# A minibinder against the Trp-lined face of a DUF1428 protein

A tryptophan sat among phenylalanines and methionines at the chosen site on the target, a DUF1428 family protein from Sphingomonadaceae, with charged residues scattered around them. A 73-residue minibinder lay across this surface, mainly through its first helix. All structures and binding outcomes here were computational predictions, and none was measured.

Target sequence: MTYIEGFIMPVPVTHQEGFIRFSAMADELWTQHGANRILECWPDDSVPSDSGGFSASACCRDGEIAVFSWIEWQDKATRDRNMPLLEAAMQADPRFDPALFPLPFDNDRVVSGCFRLLLERGEPSPSPYVQGFVFPIDDGRQDALYDVAERAWARLGQQGACRLVLSWQDDFPDSRPVDFPALTGAGSHERTVFAFVEWPSREAYREHAQPCGPSGDDLPFDHARMMAGCFTPVILAT

Starting binder sequence: MIDVRRLSKYELFLLAQVRILQRRHFPDNADPERWEREGIRALIRDIEASPNYPTNPFARALAARARRLLGEA

The predicted pose of the binder on its target:
């Protein structure tokens, strides 16, 4: 079953080319080691910020944006086997020599975590326009979230969305300076959801998309703490 | 011992870079546990002693991340 590794990271707008060069080299190596699909998504400037948007929550500075990214691993066991192999492969590859390859962003402000697939509907797009979502939810509300997500897919699919993925908190890295619970204001009894919708194009999204969510009814999570945004991939690696 | 399965892609990248520099600067260190901790500390000292360190964003990021791998803030 597909295993999701999610990321939110502040990147200076002037460093997009450096970000793309780094990500292309790293993501190529990851896809050679069991990562089936990787997206690095840059925010769409033409869409107004939502309340609690990714830039504000990721504490972006002036001149920075929040990149929304994820890895679709074949499964958790594949990730666990390949992480030591990836470390060794990078050590052996002259492209990753620290004298030659400066990072184009502040690594200390990267937020990351691993998530189990809760629901997937539709098919991945070869050139998606992406809506990204991150939010906290009570750990007892997983089944309620699944039911809401199925109803949301019935609407989104009719509107022309090609894929919906919701994934549930599983395994977060130790010793993070910034983490998903802090980003979302999650309490001790809450879990983080990492989710996205793929559309075949920005035009398909704009033509049919309505504010998502059940009209007037309670969601199984606090909508005010949901981060949401629209993104265009600058990397899609397979 | 650092459990790389607990690291993100970006932490794994920095660990690999630290180990490249450790082998380059300390090729005779045969103790894996000592090499990991003491070698990382020695590398941090070399990075921070560089004349360009205060203004080199790569060098600052590498040193800061290396300290996190050791469990230091």
């Amino acid at each position: 079953m597909t295993y999701i590794e999610g990321f939110i990271m502040p990147v200076p707008v002037t460093h997009q080319e450096g970000f793309i060069r780094f990500s292309a080299m790293a993501d190529e190596l990851w896809t050679q080691h069991g990562a089936n699909r990787i997206l690095e998504c840059w925010p769409d400037d033409s869409v107004p910020s939502d309340s609690g948007g990714f830039s504000a929550s990721a504490c972006c500075r002036d001149g920075e944006i929040a990149v929304f990214s994820w890895i679709e691993w074949q499964d958790k066991a594949t990730r666990d086997r390949n992480m030591p192999l990836l470390e060794a492969a990078m050590q052996a590859d002259p492209r990753f020599d620290p004298a030659l390859f400066p990072l184009p962003f502040d690594n200390d402000r990267v937020v990351s975590g691993c998530f189990r697939l809760l629901l997937e509907r539709g098919e991945p797009s070869p050139s998606p326009y992406v809506q990204g979502f991150v939010f906290p939810i009570d750990d007892g509300r997983q089944d309620a979230l699944y039911d809401v997500a199925e109803r949301a897919w019935a609407r989104l699919g009719q509107q022309g969305a090609c894929r919906l993925v919701l994934s549930w908190q599983d395994d977060f890295p130790d010793s993070r300076p910034v983490d998903f619970p802090a980003l979302t204001g999650a309490g001790s009894h809450e879990r983080t959801v990492f989710a996205f919708v793929e559309w075949p194009s920005r035009e398909a999204y704009r033509e049919h998309a309505q504010p998502c969510g059940p009209s007037g009814d309670d969601l199984p999570f606090d909508h005010a703490r949901m981060m949401a945004g629209c993104f265009t991939p600058v990397i899609l690696a397979t | 011992m650092i459990d790389v399965r607990r690291l993100s892609k970006y932490e794994l990248f920095l660990l690999a870079q630290v180990r490249i520099l450790q082998r380059r600067h300390f090729p005779d260190n045969a103790d894996p546990e000592r090499w990991e901790r003491e070698g990382i500390r020695a590398l941090i000292r070399d990075i921070e002693a560089s004349p360009n360190y205060p203004t080199n964003p790569f060098a600052r990021a590498l040193a800061a991340r290396a300290r996190r791998l050791l469990g230091e803030a």

Every change was made in the binder, and each variant was compared with the baseline, the best design up to that point.

## Helix 1 and its flanking contacts

Variant 1 was Leu15→Tyr, at a helix 1 position that rested against the target's Glu87. The change was expected to enhance affinity, and it entered the baseline. Tyrosine kept the same partner and added no new one. Its broad ring and polar tip may have suited the acidic neighbour better than leucine did.

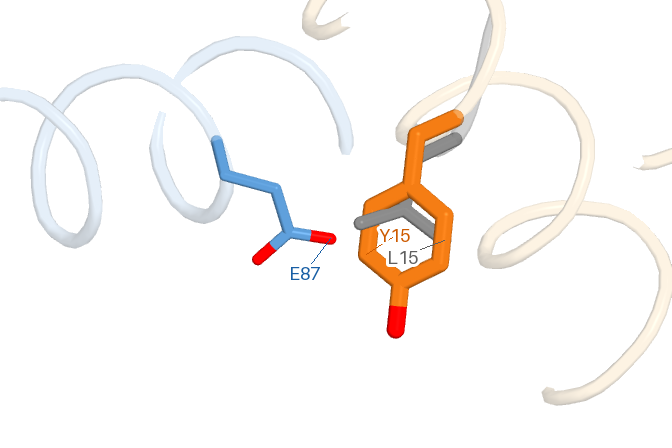
Leu15→Tyr beside the target's Glu87, with the old side chain in gray, the new one in orange and target residues in blue. These views use one predicted model apiece and draw its polar contacts as dashes; the discussion ignores those that don't recur across predictions.

Variant 2 combined Tyr10→His/Arg23→Lys/Pro57→Arg. In helix 1, Tyr10 nestled among the target's Phe7, Met9, Phe22 and Phe105, and Arg23 hydrogen-bonded to target Gln91. Pro57, in helix 3, had no lasting partner. Predicted affinity fell sharply, and the variant was dropped. The binder could no longer be placed reliably. Losing tyrosine from a hydrophobic pocket was a plausible cause, but the three changes could not be separated here.

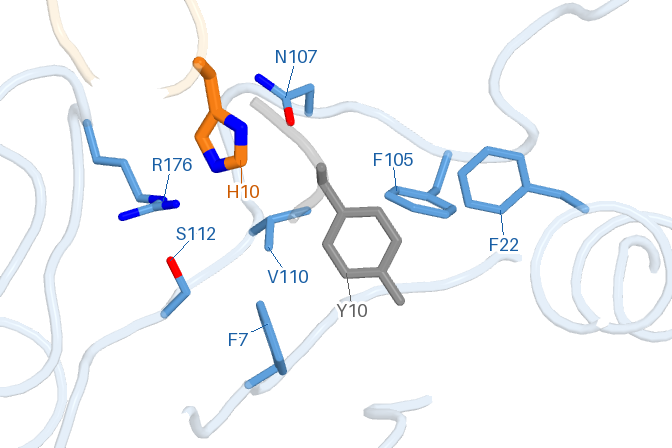
Tyr10→His laid onto the earlier pose, near target residues including Phe7, Phe22, Phe105 and Val110.

In variant 3 the changes were Arg6→Lys/Glu11→Val/Pro57→Asn. Arg6, in the N-terminal loop, formed salt bridges with the target's Asp171 and Asp174 and a hydrogen bond to its Phe172 backbone. Glu11 in helix 1 paired with target Arg176, while Pro57 stood free. This set was expected to reduce affinity greatly, so the baseline stood. No trustworthy complex emerged. Valine could not have replaced the charge facing Arg176, though either of the other changes may also have mattered.

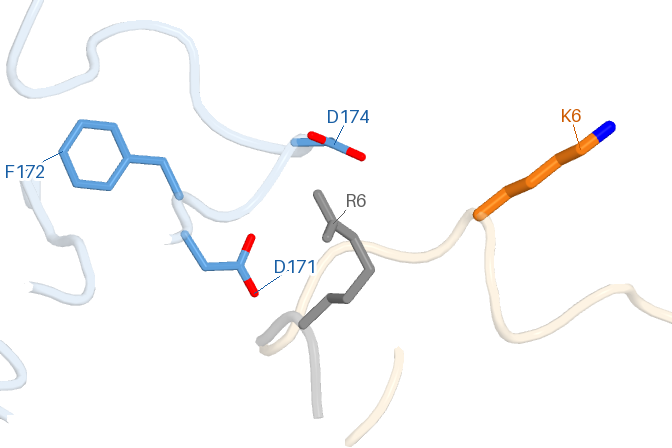
Arg6→Lys laid onto the earlier pose, with the target's Asp171, Phe172 and Asp174.

Variant 4 made Pro57→Arg alone, replacing the helix 3 proline that lacked a regular partner on the target. A large reduction in affinity was predicted, and the variant was discarded. Its placement was uncertain, and no lost proline contact could explain why. In this background, that one change was enough to produce a loss like that of variant 2.

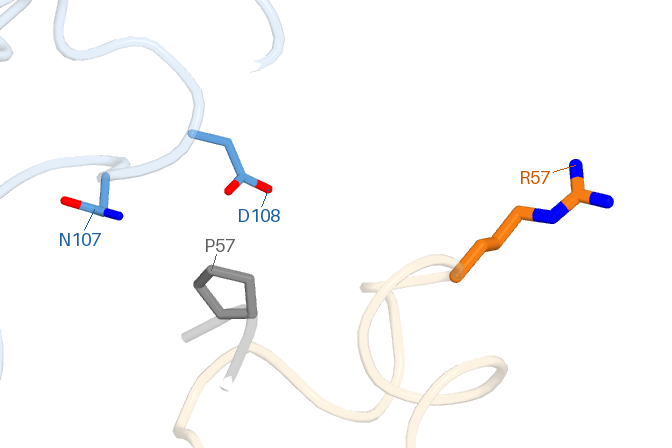
Pro57→Arg laid onto the earlier pose, near the target's Asn107 and Asp108.

## Around the target's Asn107 and Arg176

Variant 5 paired Glu11→Asp/Leu14→Gln in helix 1. Glu11 held its salt bridge to the target's Arg176, and Leu14 lay against target Leu103 and Asn107. Affinity was expected to stay about level, and the pair was not adopted. Asp11 kept the bridge and added a hydrogen bond to Asn107, while Gln14 touched only Leu103. Binder Arg68 gained a salt bridge to target Asp108, but binder Arg6 lost its links to target Asp171 and Phe172. The gains and losses may have cancelled.

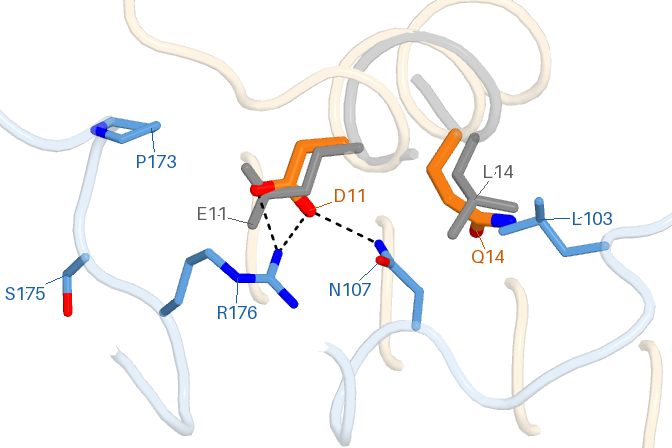
Glu11→Asp/Leu14→Gln with target residues including Leu103, Asn107 and Arg176.

Variant 6 was Glu11→Asp/Arg34→Thr, altering the partner of target Arg176 along with a loop arginine that made no consistent contact. This pairing was expected to enhance affinity and became the baseline. Asp11 still bridged to Arg176, and Thr34 stayed clear of the target. The bridge from binder Arg68 to target Asp108 appeared again, while binder Gln17 lost its hydrogen bond to the target's Phe96 backbone. The shorter acid evidently sufficed, but the contacts did not reveal which change produced the gain.

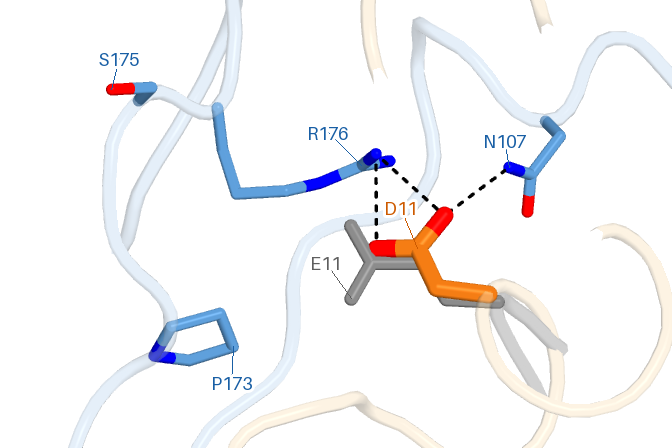
Glu11→Asp with the target's Asn107, Pro173, Ser175 and Arg176.

## The aromatic pocket and the Trp30 surface

Tyr10→His/Arg23→Lys made up variant 7. Tyr10 was enclosed by the target's Phe7, Met9, Phe22, Phe105 and Val110, and Arg23 donated a hydrogen bond to target Gln91. The pair was expected to reduce affinity severely and was set aside. Once more, the binder found no dependable position. With Pro57 intact, the loss had to come from one or both of these helix 1 changes.

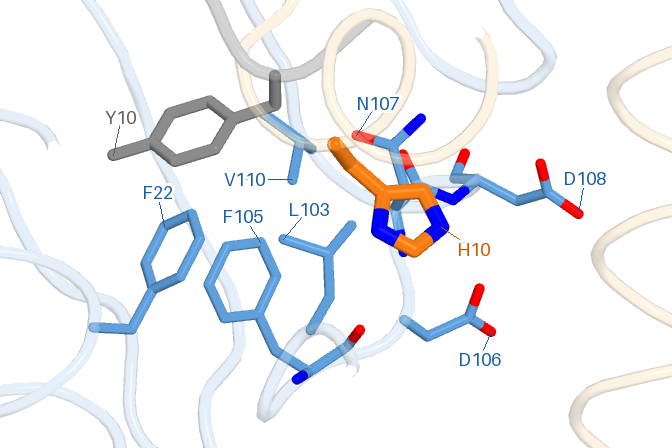
Tyr10→His laid onto the earlier pose, among target residues including Phe22, Leu103, Phe105 and Val110.

Variant 8 isolated Tyr10→His, changing only the ring within that pocket of target phenylalanines, methionine and valine. Predicted affinity again dropped steeply, leaving the baseline in place. The complex could not be modelled with confidence. Histidine is smaller and more polar than tyrosine, so it probably filled the pocket poorly and was costly to bury. This change sufficed to account for variant 7, and the effect of Arg23→Lys remained unknown.

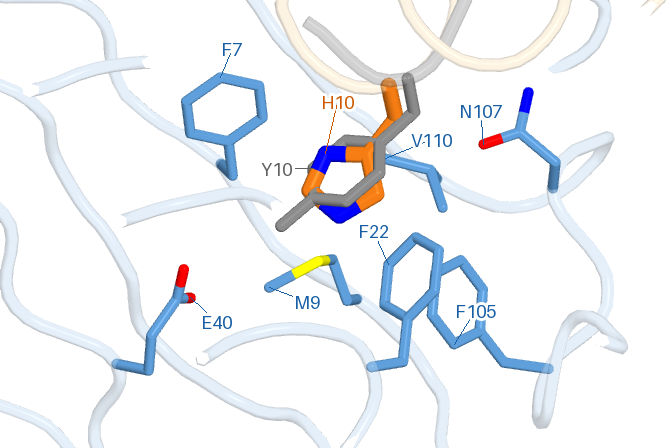
Tyr10→His among target residues including Phe7, Met9, Phe22 and Phe105.

Variant 9 brought together Phe13→Ile/Leu14→Gln/Pro57→Arg. Phe13 in helix 1 reached the target's Phe22, Met90, Phe96, Phe101 and Leu103. Leu14 only grazed target Asn107, and Pro57 was unengaged. The combination was expected to enhance affinity greatly, and all three changes were carried forward.

Ile13 sat against the target's Phe22, Trp30 and Met90, while Gln14 lay along Leu103 and hydrogen-bonded to Asn107. Binder Gln17 recovered its bond to the target's Phe96 backbone, and binder Arg19 formed a salt bridge with target Glu87, although the Arg68 bridge was lost. The smaller residue at position 13 may have let the helix settle more closely. No single change could be credited, however: Gln14 had been part of a neutral pair earlier, and Arg57, now near the likewise positive target Arg176, had been strongly unfavorable alone. Their effects apparently depended on the surrounding sequence.

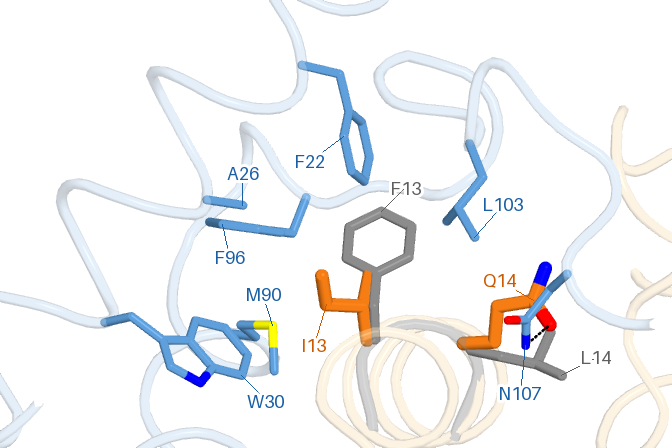
Phe13→Ile/Leu14→Gln with target residues including Phe22, Trp30, Met90, Leu103 and Asn107.

Variant 10 exchanged hydrophobic residues through Leu7→Ile/Leu12→Phe/Ile20→Met. The loop residue Leu7 bonded through its backbone to the target's Arg79. In helix 1, Leu12 met target Trp30, Met83, Glu87 and Met90, and Ile20 met Gln91 and Phe96. These changes were expected to reduce affinity and were not kept. Ile7 preserved the backbone bond, Phe12 additionally reached target Leu86, and Met20 reached target Asp97. Binder Ser8 also gained a hydrogen bond to target Ser112. The added contacts did not explain the decline, though phenylalanine may have crowded a space that suited leucine.

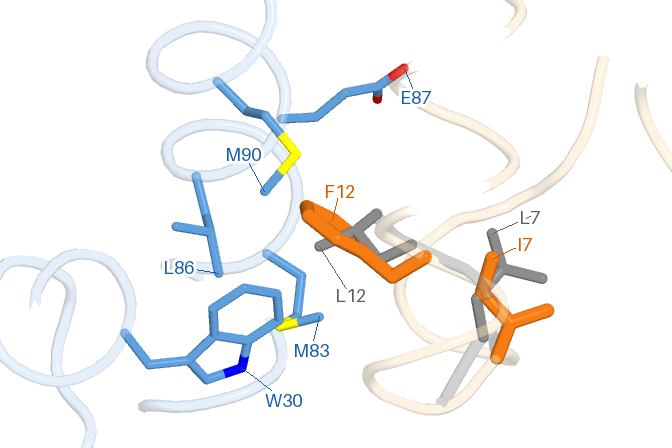
Leu12→Phe/Leu7→Ile with the target's Trp30, Met83, Leu86, Glu87 and Met90.

## Binder loops and their neighbours

Variant 11, Thr55→Asn, altered a residue in the loop before helix 3 that leaned on the target's Asp106. Little difference in affinity was expected, so threonine stayed. Asparagine made the same contact, suggesting that either small polar side chain would serve. The salt bridge from binder Arg19 to target Glu87 disappeared without evident cost.

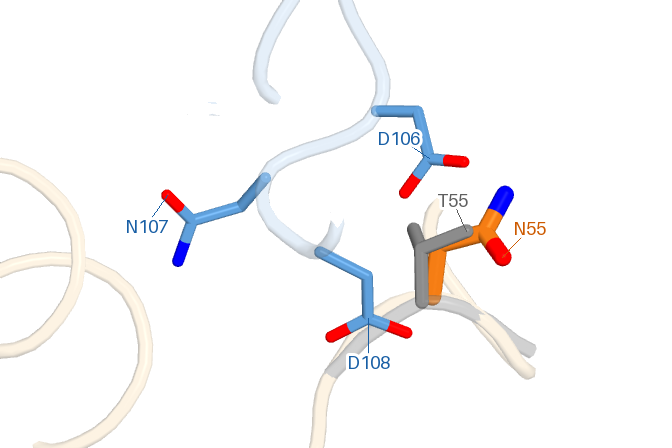
Thr55→Asn beside the target's Asp106, Asn107 and Asp108.

Variant 12 was Pro54→Gly/Arg57→His. Pro54, in the same loop, brushed the target's Asp108, and Arg57 lay near target Arg176. The prediction was for greatly reduced affinity, and neither change was retained. Both new residues were out of regular contact. Binder Pro51 and Asn52 also lost their packing against the target's Ala99 and Pro102 region, although the Arg68 bridge to Asp108 returned. Flexible glycine may have loosened the loop, but a contribution from histidine could not be excluded.

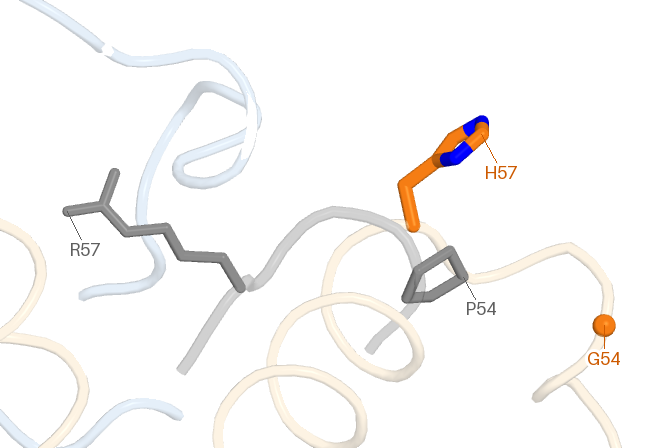
Arg57→His/Pro54→Gly with the old binder laid onto the new pose and no target residue near enough to draw.

Variant 13 introduced Asp28→Phe in the loop after helix 1, where aspartate only skimmed the target's Gln91. Expected affinity was essentially unchanged, and the baseline was kept. The ring found no stable partner, so it probably lay too far out to bury itself against the target.

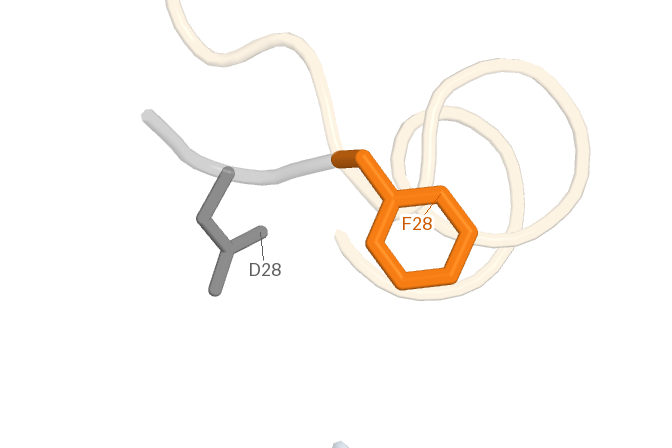
Asp28→Phe with the old binder laid onto the new pose and no target residue within drawing range.

Variant 14 comprised Val4→Trp/Tyr10→Thr/Asn52→Trp. Val4, near the N-terminus, rested on the target's Met83 and Pro84, and Tyr10 filled the aromatic pocket. Asn52 touched target Pro102 and Leu103, hydrogen-bonding to the latter's backbone. A heavy loss of affinity was expected, and the variant went no further. No credible binding arrangement was found. Threonine would have left much of the pocket empty, consistent with the histidine result, though the bulky tryptophans may have added to the loss.

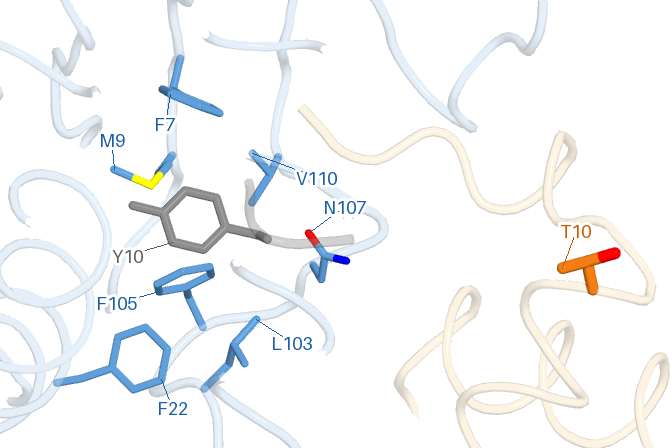
Tyr10→Thr laid onto the earlier pose, among target residues including Phe7, Met9, Phe22 and Phe105.

Variant 15 returned to the loop proline at the fringe of target Asp108, with Pro54→Arg. It was expected to leave affinity much as it was and was not taken up. Arginine stayed just as marginal and formed no salt bridge. Proline was thus replaceable, which suggested that the loss in variant 12 came from glycine specifically, from Arg57→His, or from both.

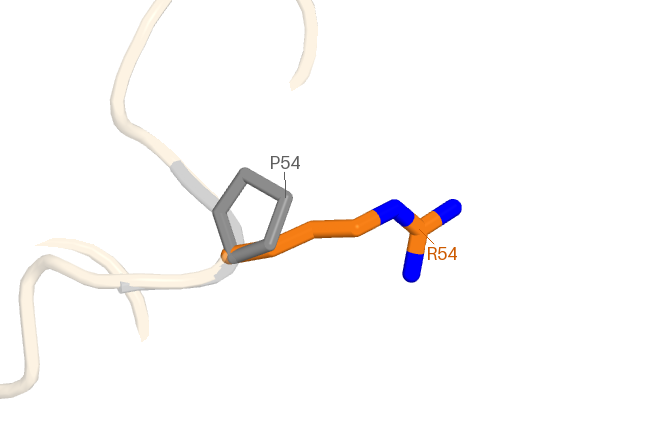
Pro54→Arg, with no target residue close enough to be drawn.

## Along the target helix bearing Met83 and Gln91

Variant 16 was Arg6→Thr/Leu12→Arg/Ile20→Ser. Arg6 by then made only glancing contact with the target loop from Phe172 to Asp174. Leu12 covered target Trp30, Met83, Glu87 and Met90, and Ile20 lay against Gln91 and Phe96. The set was expected to reduce affinity markedly and was rejected. Thr6 touched target Pro173, Ser20 scarcely reached Gln91, and Arg12 sat on the hydrophobic patch near the target's positive Arg79. Binder Lys9 lost its backbone bond to target Glu5, and Arg19 lost its bridge. Burying a charge beside a like charge was a likely cause, though it was not isolated.

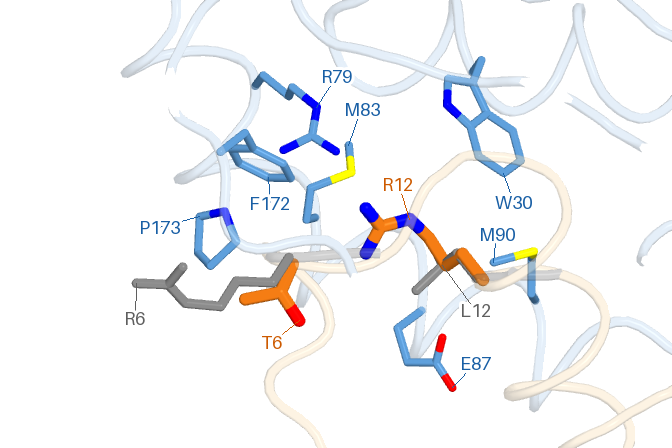
Leu12→Arg/Arg6→Thr with target residues including Trp30, Arg79, Met83, Met90 and Pro173.

Variant 17 made Arg19→Leu/Ile20→Lys in helix 1. Arg19 bridged to the target's Glu87 and touched Gln91, while Ile20 contacted Gln91 and Phe96. No appreciable shift in affinity was predicted, and the baseline held. Leu19 made only faint contact, but binder Arg23 took over the bridge to Glu87. Lys20 retained the isoleucine's partners and hydrogen-bonded to the backbone of target Met90, Gln91 and Asp93. These replacements may have offset what was lost.

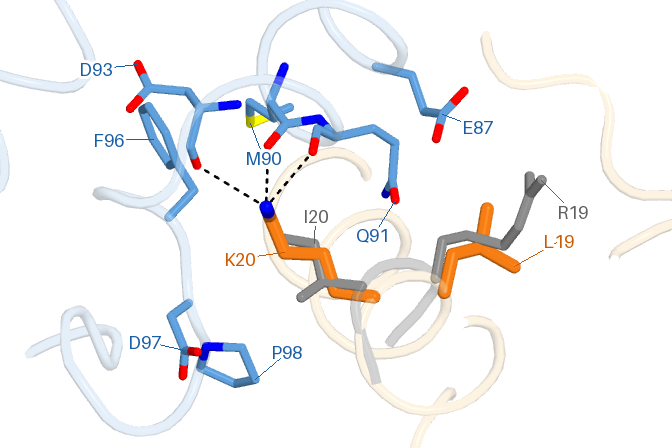
Ile20→Lys/Arg19→Leu with target residues including Glu87, Met90, Gln91, Asp93 and Phe96.

Variant 18 was Val4→Glu/Arg24→Ala. Val4 sat on the target's Met83 and Pro84, and Arg24 in helix 1 formed a salt bridge with target Asp97. Affinity was expected to remain similar, and the changes were not adopted. Glu4 kept both contacts while approaching the negative target Glu87, and Ala24 had no partner. Binder Tyr10 slipped away from target Phe22, while Ile20 gained Pro98. Both changed positions seemed tolerant, perhaps because they were exposed to solvent.

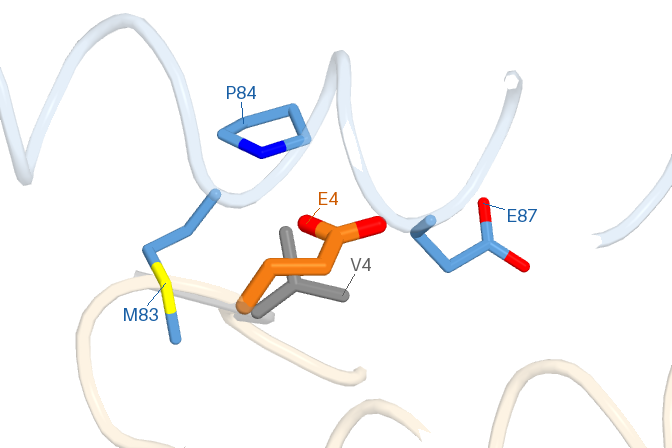
Val4→Glu with the target's Met83, Pro84 and Glu87.

## The complex as a whole

The best design was variant 9, carrying Glu11→Asp/Phe13→Ile/Leu14→Gln/Leu15→Tyr/Arg34→Thr/Pro57→Arg. It was expected to bind far more strongly than the starting design, and its interface was modelled with confidence.

Final binder sequence: MIDVRRLSKYDLIQYAQVRILQRRHFPDNADPETWEREGIRALIRDIEASPNYPTNRFARALAARARRLLGEA

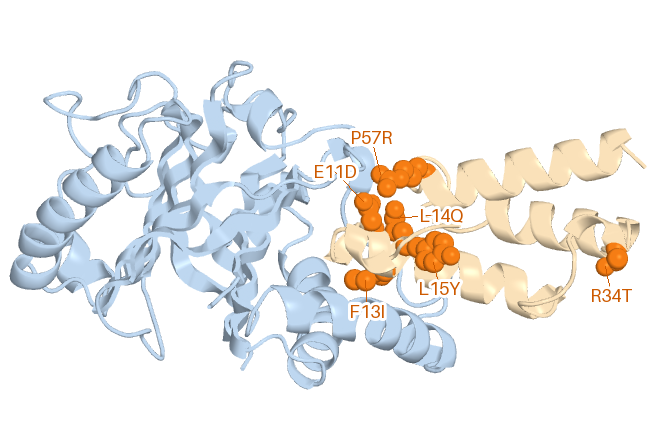
The final complex, with the target in pale blue, the binder in pale orange and the side chains that differ from the start as orange spheres.

The predictions favored a helix with a hydrophobic centre: tyrosine at binder position 10 in the pocket of target Phe7, Met9, Phe22 and Phe105, and medium aliphatic residues at 12 and 13 against Trp30 and Met90. Beside them, binder Lys9, never varied, paired with target Asp27 and Glu40. The preferred rim had an acid at 11 facing target Arg176, glutamine at 14 bonding to Asn107, and tyrosine at 15 against Glu87. Binder Gln17 and Asn52 added hydrogen bonds to the target backbone.

The predictions argued most directly against a smaller, more polar residue at position 10. From combined changes, they also cautioned against arginine or phenylalanine at 12, serine at 20, and glycine at 54 with histidine at 57. Arginine at 57 was favored only in company with other changes. Positions 4, 19, 24, 28 and 55 accepted some substitutions with little predicted effect, so the modelled interface appeared to depend more on central fit than on any one outer salt bridge.